# Reshaping a minibinder against glycerol-3-phosphate cytidylyltransferase

Our target was a bacterial glycerol-3-phosphate cytidylyltransferase, an enzyme that makes CDP-glycerol. The site combined a helix rich in arginine, exposed hydrophobic side chains on nearby strands, and the loop and helix at the C-terminal end.

The target sequence: MKKVITYGTFDLLHPGHIHLLRRARALGDYLIVGVSTDDFNHKKNKNAFHNYADRRTIVEAIRYVDQVIPETSWEQKPDDILTYDIDIFVMGDDWRGQFDDLKTYCDVVYLPRTTGISTSKIKKSHLF

The starting design, a 90-residue minibinder: MKKLKFKDLSVKSKLFVINLMDKIIEENPNASIEELLEIFVERALNYDDESENFLEFKKEFEENNLSSEDEEEDRSDLAEFALEYLADLQ

Here is the predicted structure of the unmutated complex.
């Protein structure tokens, strides 16, 4: 079993979030998503439109997500990788290189932004 | 059995399949699943970029799935990787 983890605020979801999670899930068998708490977002000088509880509820409902955990600090990622036996750490390509120190713990993958991929194509194909 | 499935592929090999299929889907918004699989097979067989992901995919395919005597089996195996990726979207 290969476990995958990714992190983000996941506020005001749009198709790009779903494409990222789908591709992350496809790399393994189990996807854990760390959702930034409101306090952690404040430390990042960031304000989400939805609070943590609502963002967590929404992310937990996404088909590709197997488990949600809180993201409370910059430093938790090595601990999470060890605690959850993570094989693959995934972030969007905007973060390329910034998590390369995690390569001593597991595979680190940066996924490029995809444009134009739509759920209507997938629904037409009867996968839904 | 020696025959690999999509979920058995290495991370680099999975990325090859994922990235190629996602590009094909983006380029062909009205294509059927069967058309998408055919495009994937043709591009994989004619792939000429020596990227790290492709080289790992080629190595794994040659070691585990390739039949040098049966091109239709090789095409079917390639299509299965793409189909299994699409099924993982559930």
């Amino acid at each position: 079993m290969k476990k995958v983890i990714t992190y983000g605020t996941f506020d005001l979801l749009h198709p790009g979030h779903i494409h990222l999670l789908r591709r992350a899930r496809a790399l393994g068998d189990y996807l854990i998503v760390g959702v930034s708490t409101d306090d952690f977002n404040h430390k990042k000088n960031k304000n989400a439109f939805h609070n943590y509880a609502d963002r967590r509820t929404i992310v937990e409902a996404i088909r590709y997500v197997d488990q949600v955990i809180p993201e409370t600090s910059w430093e938790q990622k090595p601990d999470d990788i060890l605690t959850y036996d993570i094989d693959i750490f995934v972030m969007g390509d905007d973060w390329r290189g910034q998590f390369d120190d995690l390569k001593t713990y597991c595979d680190v993958v940066y996924l490029p932004r995809t444009t134009g991929i739509s759920t209507s194509k997938i629904k037409k194909s009867h996968l839904f | 059995m020696k025959k690999l499935k999509f979920k058995d592929l290495s991370v680099k090999s999975k990325l090859f399949v994922i990235n190629l299929m996602d590009k094909i889907i983006e380029e062909n918004p009205n294509a059927s699943i069967e058309e998408l699989l055919e495009i994937f097979v043709e591009r994989a067989l004619n792939y000429d970029d020596e990227s790290e992901n492709f080289l790992e995919f080629k190595k794994e395919f040659e070691e585990n799935n390739l039949s040098s005597e049966d091109e239709e089996e090789d095409r079917s195996d390639l299509a299965e990787f793409a189909l299994e990726y699409l099924a993982d979207l559930q």

Every structure and outcome here was a model's prediction, and experiments might tell a different story.

At the outset, the binder's first helix made most of the contacts. Its V11, K14, L15 and I18 covered target A26, L27, I88 and V109, while its D22 formed salt bridges with target R22 and R23. From the fourth helix, binder Y85 and L89 reached target A26 and R22. A script chose the substitutions, and each candidate was compared with the parent sequence, meaning the best design up to that point.

## 1. L9E

We began in a binder loop, where L9 only grazed target K2. The prediction was that L9E may render the binder less potent than the parent sequence, so it was dropped.

The complex could no longer be placed with confidence. So faint a contact hardly explained that, though the leucine may have helped support the binder's own fold.

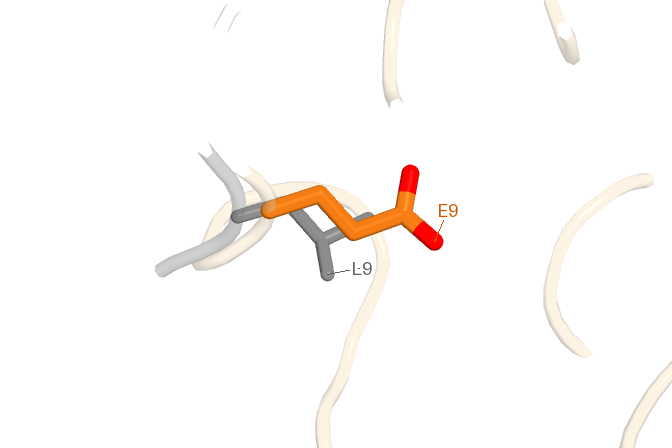
L9E, with no target residue near enough to draw; in these close-ups the old side chain is gray, the new one orange and target residues blue. The close-ups each come from a single predicted structure, whose polar contacts are dashed; a bond that most other predictions lack is treated as absent in the text.

## 2. Y85W

Binder Y85, in the fourth helix, rested on target A26. After Y85W, the predicted affinity was lower, and the tyrosine stayed.

No reliable binding arrangement emerged. Tryptophan kept the aromatic character, but its larger ring system may have been too much for the space against the target helix.

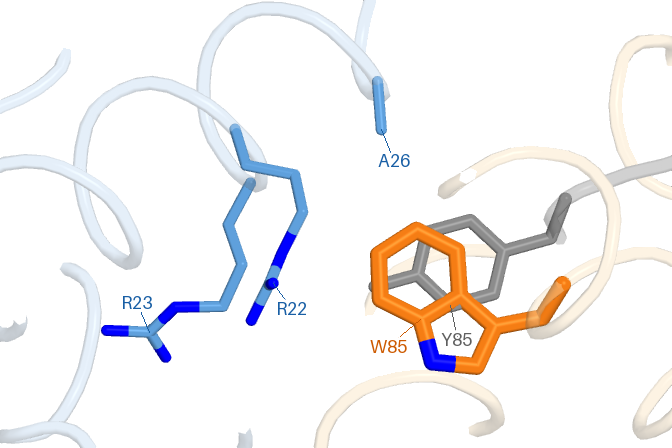
Y85W beside target R22, R23 and A26.

## 3. I25M

In the binder's first helix, I25 had no lasting contact with the target. By the model's estimate, the I25M variant should bind about as well as the parent sequence, and it was not adopted.

Methionine made no lasting contact either. Exchanging hydrophobic side chains here apparently mattered little to the interface.

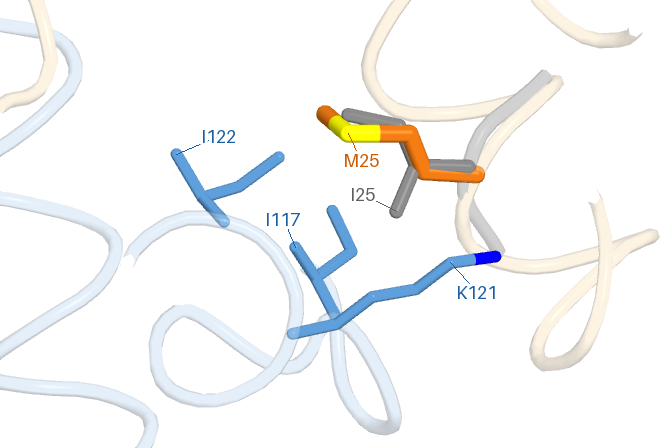
I25M with target I117, K121 and I122.

## 4. N30D

Binder N30 sat in the loop after the first helix, without a stable hold on the target. On the prediction, I'd call N30D neutral for binding, and the parent sequence stood.

The aspartate just brushed target K121, and binder L89 gained a backbone hydrogen bond to target R63. A negative charge near lysine sounded promising, but so glancing an encounter was probably worth little.

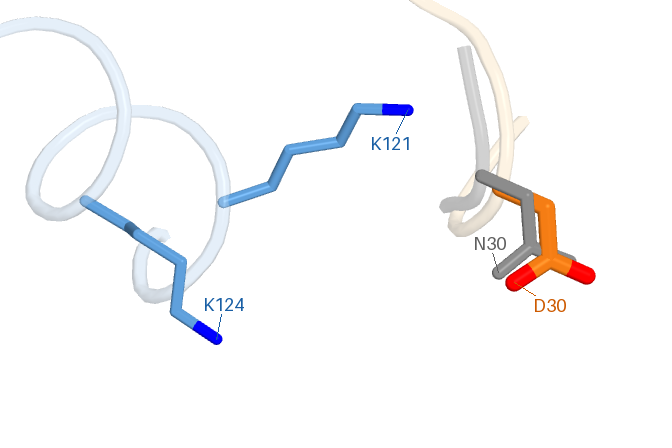
N30D with target K121 and K124.

## 5. L15Y

Back in the first helix, binder L15 packed against target L27 and V109. What we modeled was L15Y, and it appeared to impair binding, so leucine was retained.

The model found no convincing placement for this candidate. Leucine suited that hydrophobic patch, whereas tyrosine presumably brought too long and rigid a side chain, tipped with a hydroxyl that needed a partner.

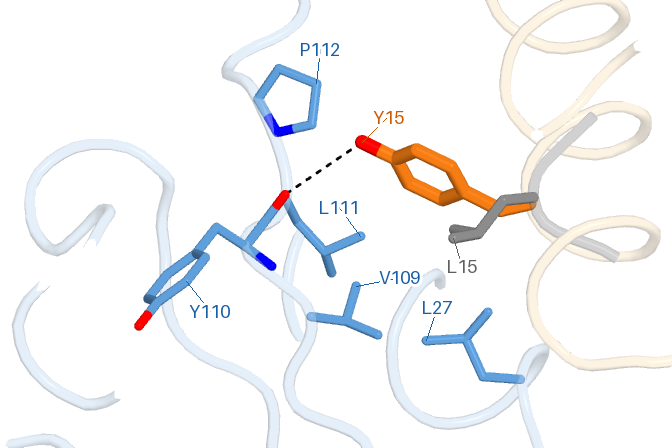
L15Y among target L27, V109, Y110, L111 and P112.

## 6. I18W

About a turn further along, binder I18 nestled against target R23, A26 and L27. With I18W, predicted binding came out weaker than for the parent sequence, and we kept the isoleucine.

Again the docking was uncertain. The likely trouble was size, since a tryptophan between closely fitted helices could push them apart.

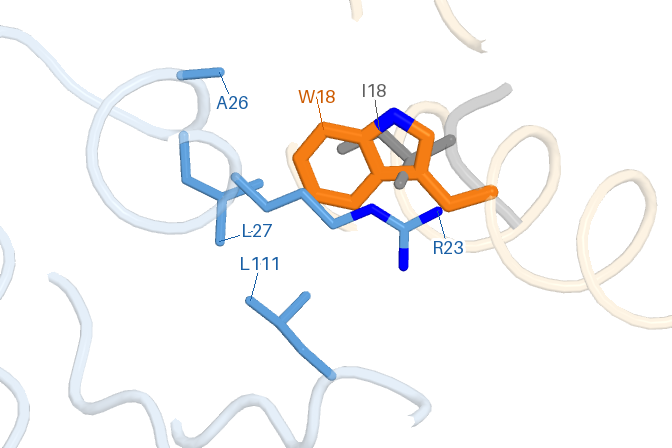
I18W with target R23, A26, L27 and L111.

## 7. Q90M

The binder's C-terminal residue, Q90, made only fleeting contact with target R63. The model suggested that Q90M may leave the binder about as potent as the parent sequence, and it was not carried forward.

The binder shifted, and M90 formed a backbone hydrogen bond to R63. Such a bond required nothing particular of methionine, which may be why the new side chain offered no advantage.

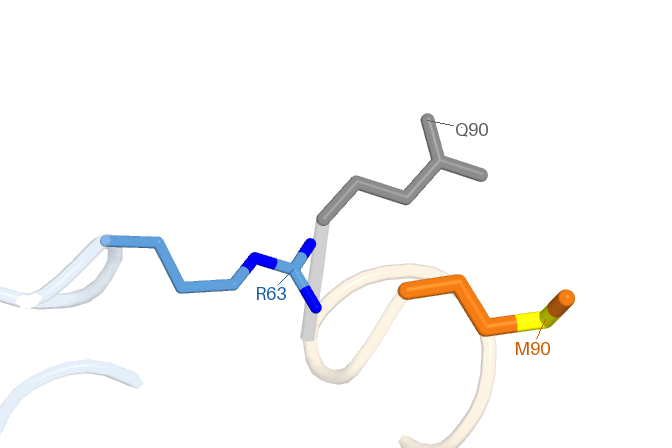
Q90M near target R63, with the old binder laid onto the new pose.

## 8. A31G

Binder A31, in the loop following the first helix, had no persistent target contact. After A31G, the computed affinity was about the same, so alanine remained.

The binder settled differently, with G31 lightly touching target K121. Glycine allows a backbone more freedom, but here that freedom seemed to buy nothing useful.

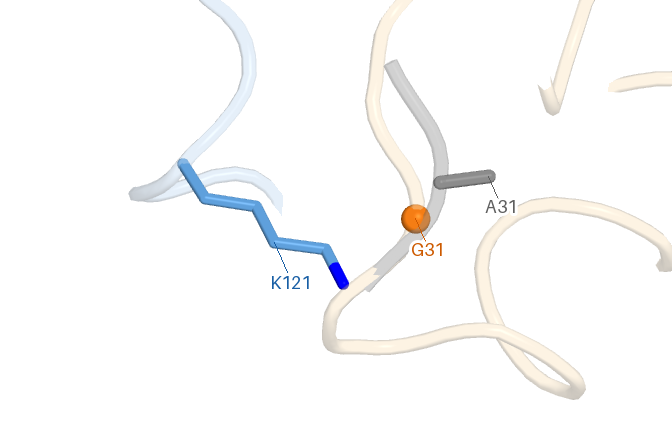
A31G near target K121.

## 9. K14P

Binder K14, in the first helix, lay against target L27 and hydrogen-bonded to its backbone. The K14P variant was expected to bind less tightly than the parent sequence, and was set aside.

It yielded no trustworthy pose. Proline could not replace the lysine's reach or its hydrogen bond, and it probably also distorted the helix carrying much of the interface.

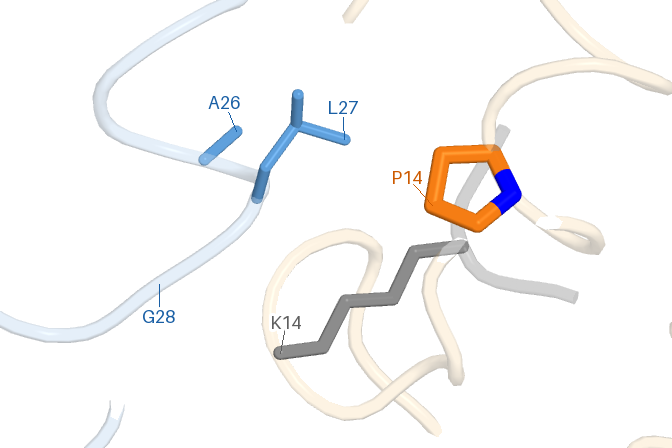
K14P with target A26, L27 and G28.

## 10. L89Y

Near the end of the fourth helix, binder L89 packed on target R22 and made a backbone hydrogen bond to target Y64. Going by the prediction, I'd call L89Y a winner for binding, and it became the parent sequence.

Y89 still packed on R22, although the bond to Y64 was not seen in this candidate. An aromatic ring can lie favorably along an arginine, which could account for the gain, but the contacts alone did not settle it.

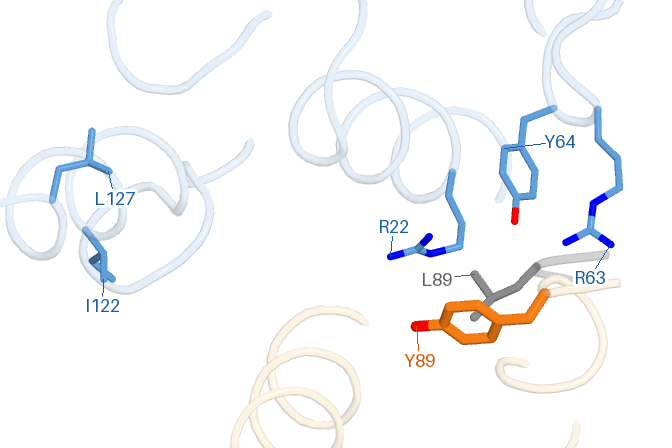
L89Y with target R22, R63, Y64, I122 and L127.

## 11. F6Y

In the loop before the first helix, binder F6 leaned on target A26. The modeled substitution was F6Y, and it appeared to enhance binding, so it joined L89Y in the parent sequence.

The binder moved somewhat, and Y6 kept the packing while adding a hydrogen bond to the backbone of A26. The ring plausibly held the new hydroxyl just where a backbone carbonyl, near the end of the target helix, could accept it.

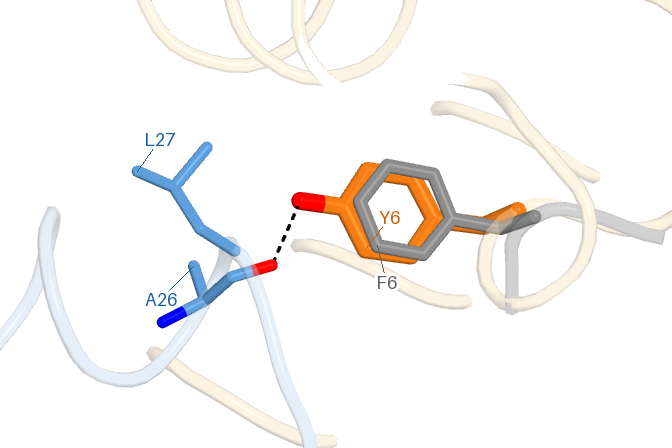
F6Y beside target A26 and L27.

## 12. R43Y

Binder R43, in the second helix, had no regular partner on the target. With R43Y, computed binding came out stronger than for the parent sequence, and this substitution was carried forward too.

The pose changed, Y43 packed on target I117 and I122, and binder E27 gained a hydrogen bond to target T119. An aromatic ring was probably a better match for those isoleucines than a charged arginine, helping the binder engage the target's C-terminal region.

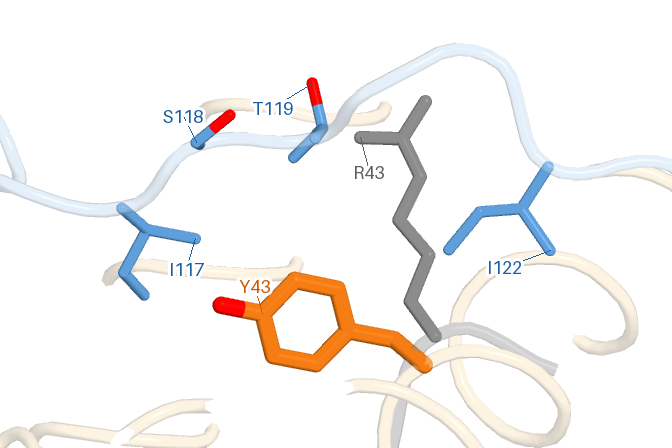
R43Y with target I117, S118, T119 and I122, the old binder laid onto the new pose.

## 13. Q90E

We returned to the binder's C terminus, where Q90 by now packed on target R22. In the model's view, Q90E may render the binder less potent than the parent sequence, so glutamine stayed.

Like methionine earlier, E90 made a backbone hydrogen bond to target R63. It gave up the R22 packing and formed no salt bridge, despite the arginines nearby. Losing that packing may have been the cost, since it had not been there to lose when methionine was tried.

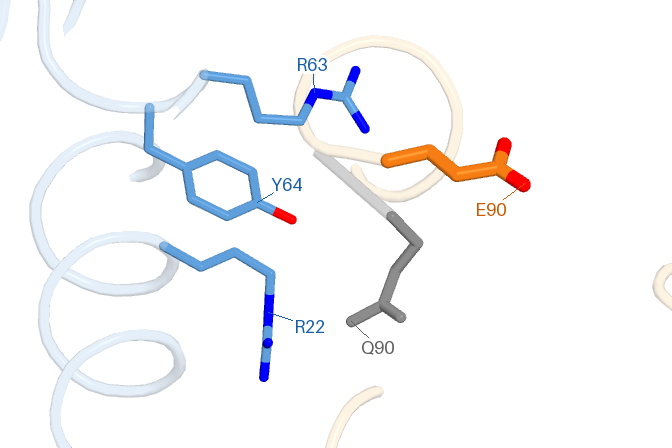
Q90E with target R22, R63 and Y64.

## 14. K23S

Binder K23, in the first helix, only skimmed target T115, I117 and T119. After K23S, the predicted affinity was higher, and the parent sequence took on the serine.

S23 packed on T115 and I117 and hydrogen-bonded to the I117 backbone. Binder I24 now met target T119, while binder E27 added packing on target S118 and a hydrogen bond to the T119 backbone. Binder N19 lost its contact with T115. My reading was that the shorter side chain let the target loop lie closer, while offering a hydroxyl to its backbone.

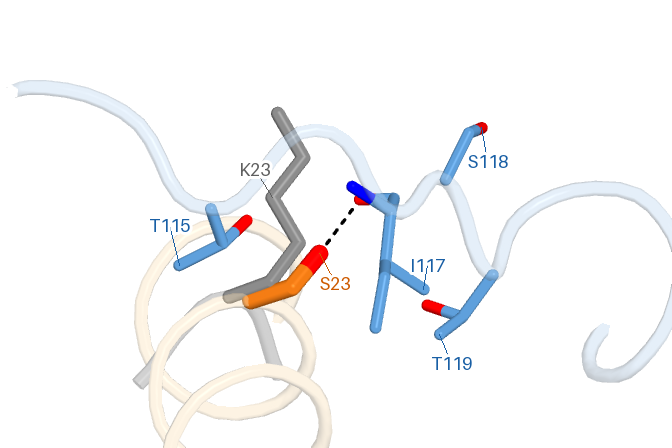
K23S against target T115, I117, S118 and T119.

## 15. D74N

Binder D74, in the fourth helix, made no sustained contact with the target. According to the model, the D74N variant should bind about as well as the parent sequence, and it was not retained.

Asparagine also stayed clear of the target, though binder N19 regained its packing on target T115. Removing a charge this far from the interface seemed to be of little consequence.

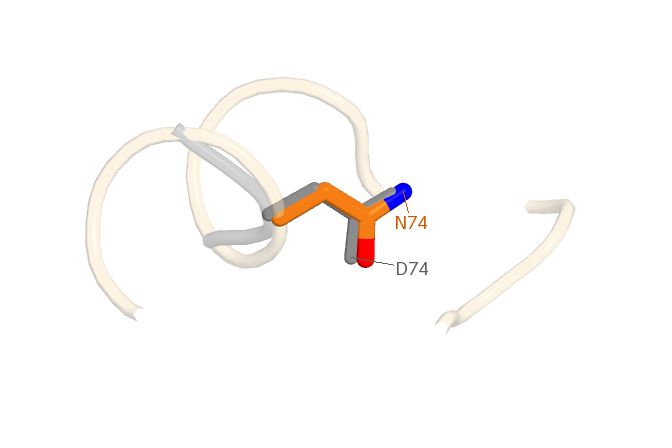
D74N, with no target residue close enough to draw.

## 16. M21A

Binder M21 belonged to the first helix but did not itself hold on to the target. As predicted, I'd call M21A a loser for binding, and methionine was kept.

Alanine made no steady contact either, yet things changed elsewhere. Binder N19 picked up target R23 and T115, and binder Y43 reached target T119. Meanwhile binder Y89 lost the packing on target R25 and A26 and the backbone bond to target Y64 that it had in this parent sequence. Perhaps methionine braced the binder's helices from within, keeping Y89 in position.

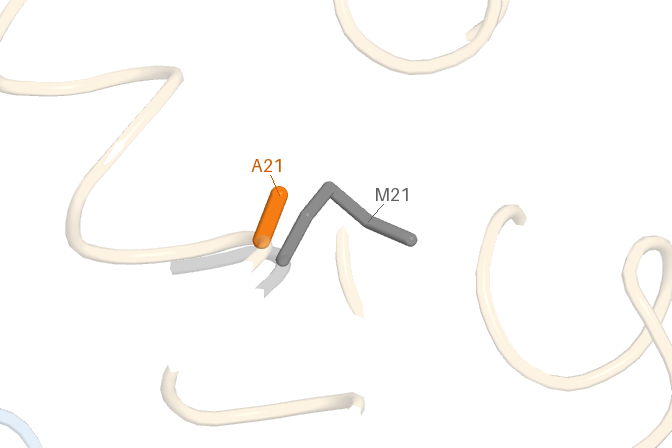
M21A, with no target residue within drawing range.

## 17. Y6V

In the binder's N-terminal loop, Y6 hydrogen-bonded to the backbone of target A26. Here we modeled Y6V, and it appeared to impair binding severely, so tyrosine stayed.

Valine had no stable target contact. Binder S23 also lost its packing on target T115, and binder Y89 its packing on target R25 and A26. New contacts from binder V11, N19 and Y47, to target D107, T115 and K121 respectively, evidently did not compensate. Taken with F6Y, this suggested that the position needed a ring to reach A26 and a hydroxyl to bond with it, and valine supplied neither.

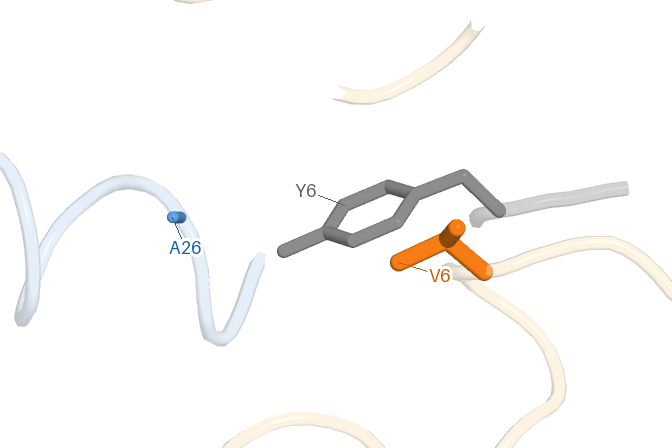
Y6V near target A26.

## What this target wanted from a binder

The best design carried F6Y, K23S, R43Y and L89Y. It was predicted to bind far better than the starting design, with a confidently modeled interface.

Its sequence: MKKLKYKDLSVKSKLFVINLMDSIIEENPNASIEELLEIFVEYALNYDDESENFLEFKKEFEENNLSSEDEEEDRSDLAEFALEYLADYQ

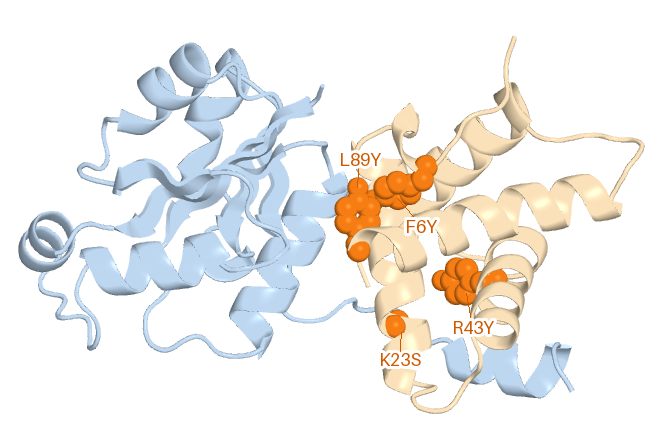
The whole final complex, with the target pale blue, the binder pale orange and the side chains that differ from the start as orange spheres.

At the center, the predictions favored keeping the binder's first helix closely fitted. Its aliphatic V11, L15 and I18 covered target I88, V109, L27 and A26, its K14 bonded to the L27 backbone, and its acidic D22 paired with target R22 and R23.

Around that center, they favored tyrosines. Binder Y6 bonded to the backbone of target A26, binder Y85 and Y89 lay against the helix bearing target R22 and A26, and binder Y43 covered target I117 and I122. Along the target's C-terminal loop, they favored a small, polar serine at binder position 23, with binder E27 hydrogen-bonding to target T119.

The things to avoid, by these predictions, were bulky aromatics at binder positions 15 and 18, tryptophan at 85, proline at 14, glutamate at 9 or 90, and above all valine at 6. Alanine at 21 was also disfavored, a reminder that a side chain could matter without touching the target.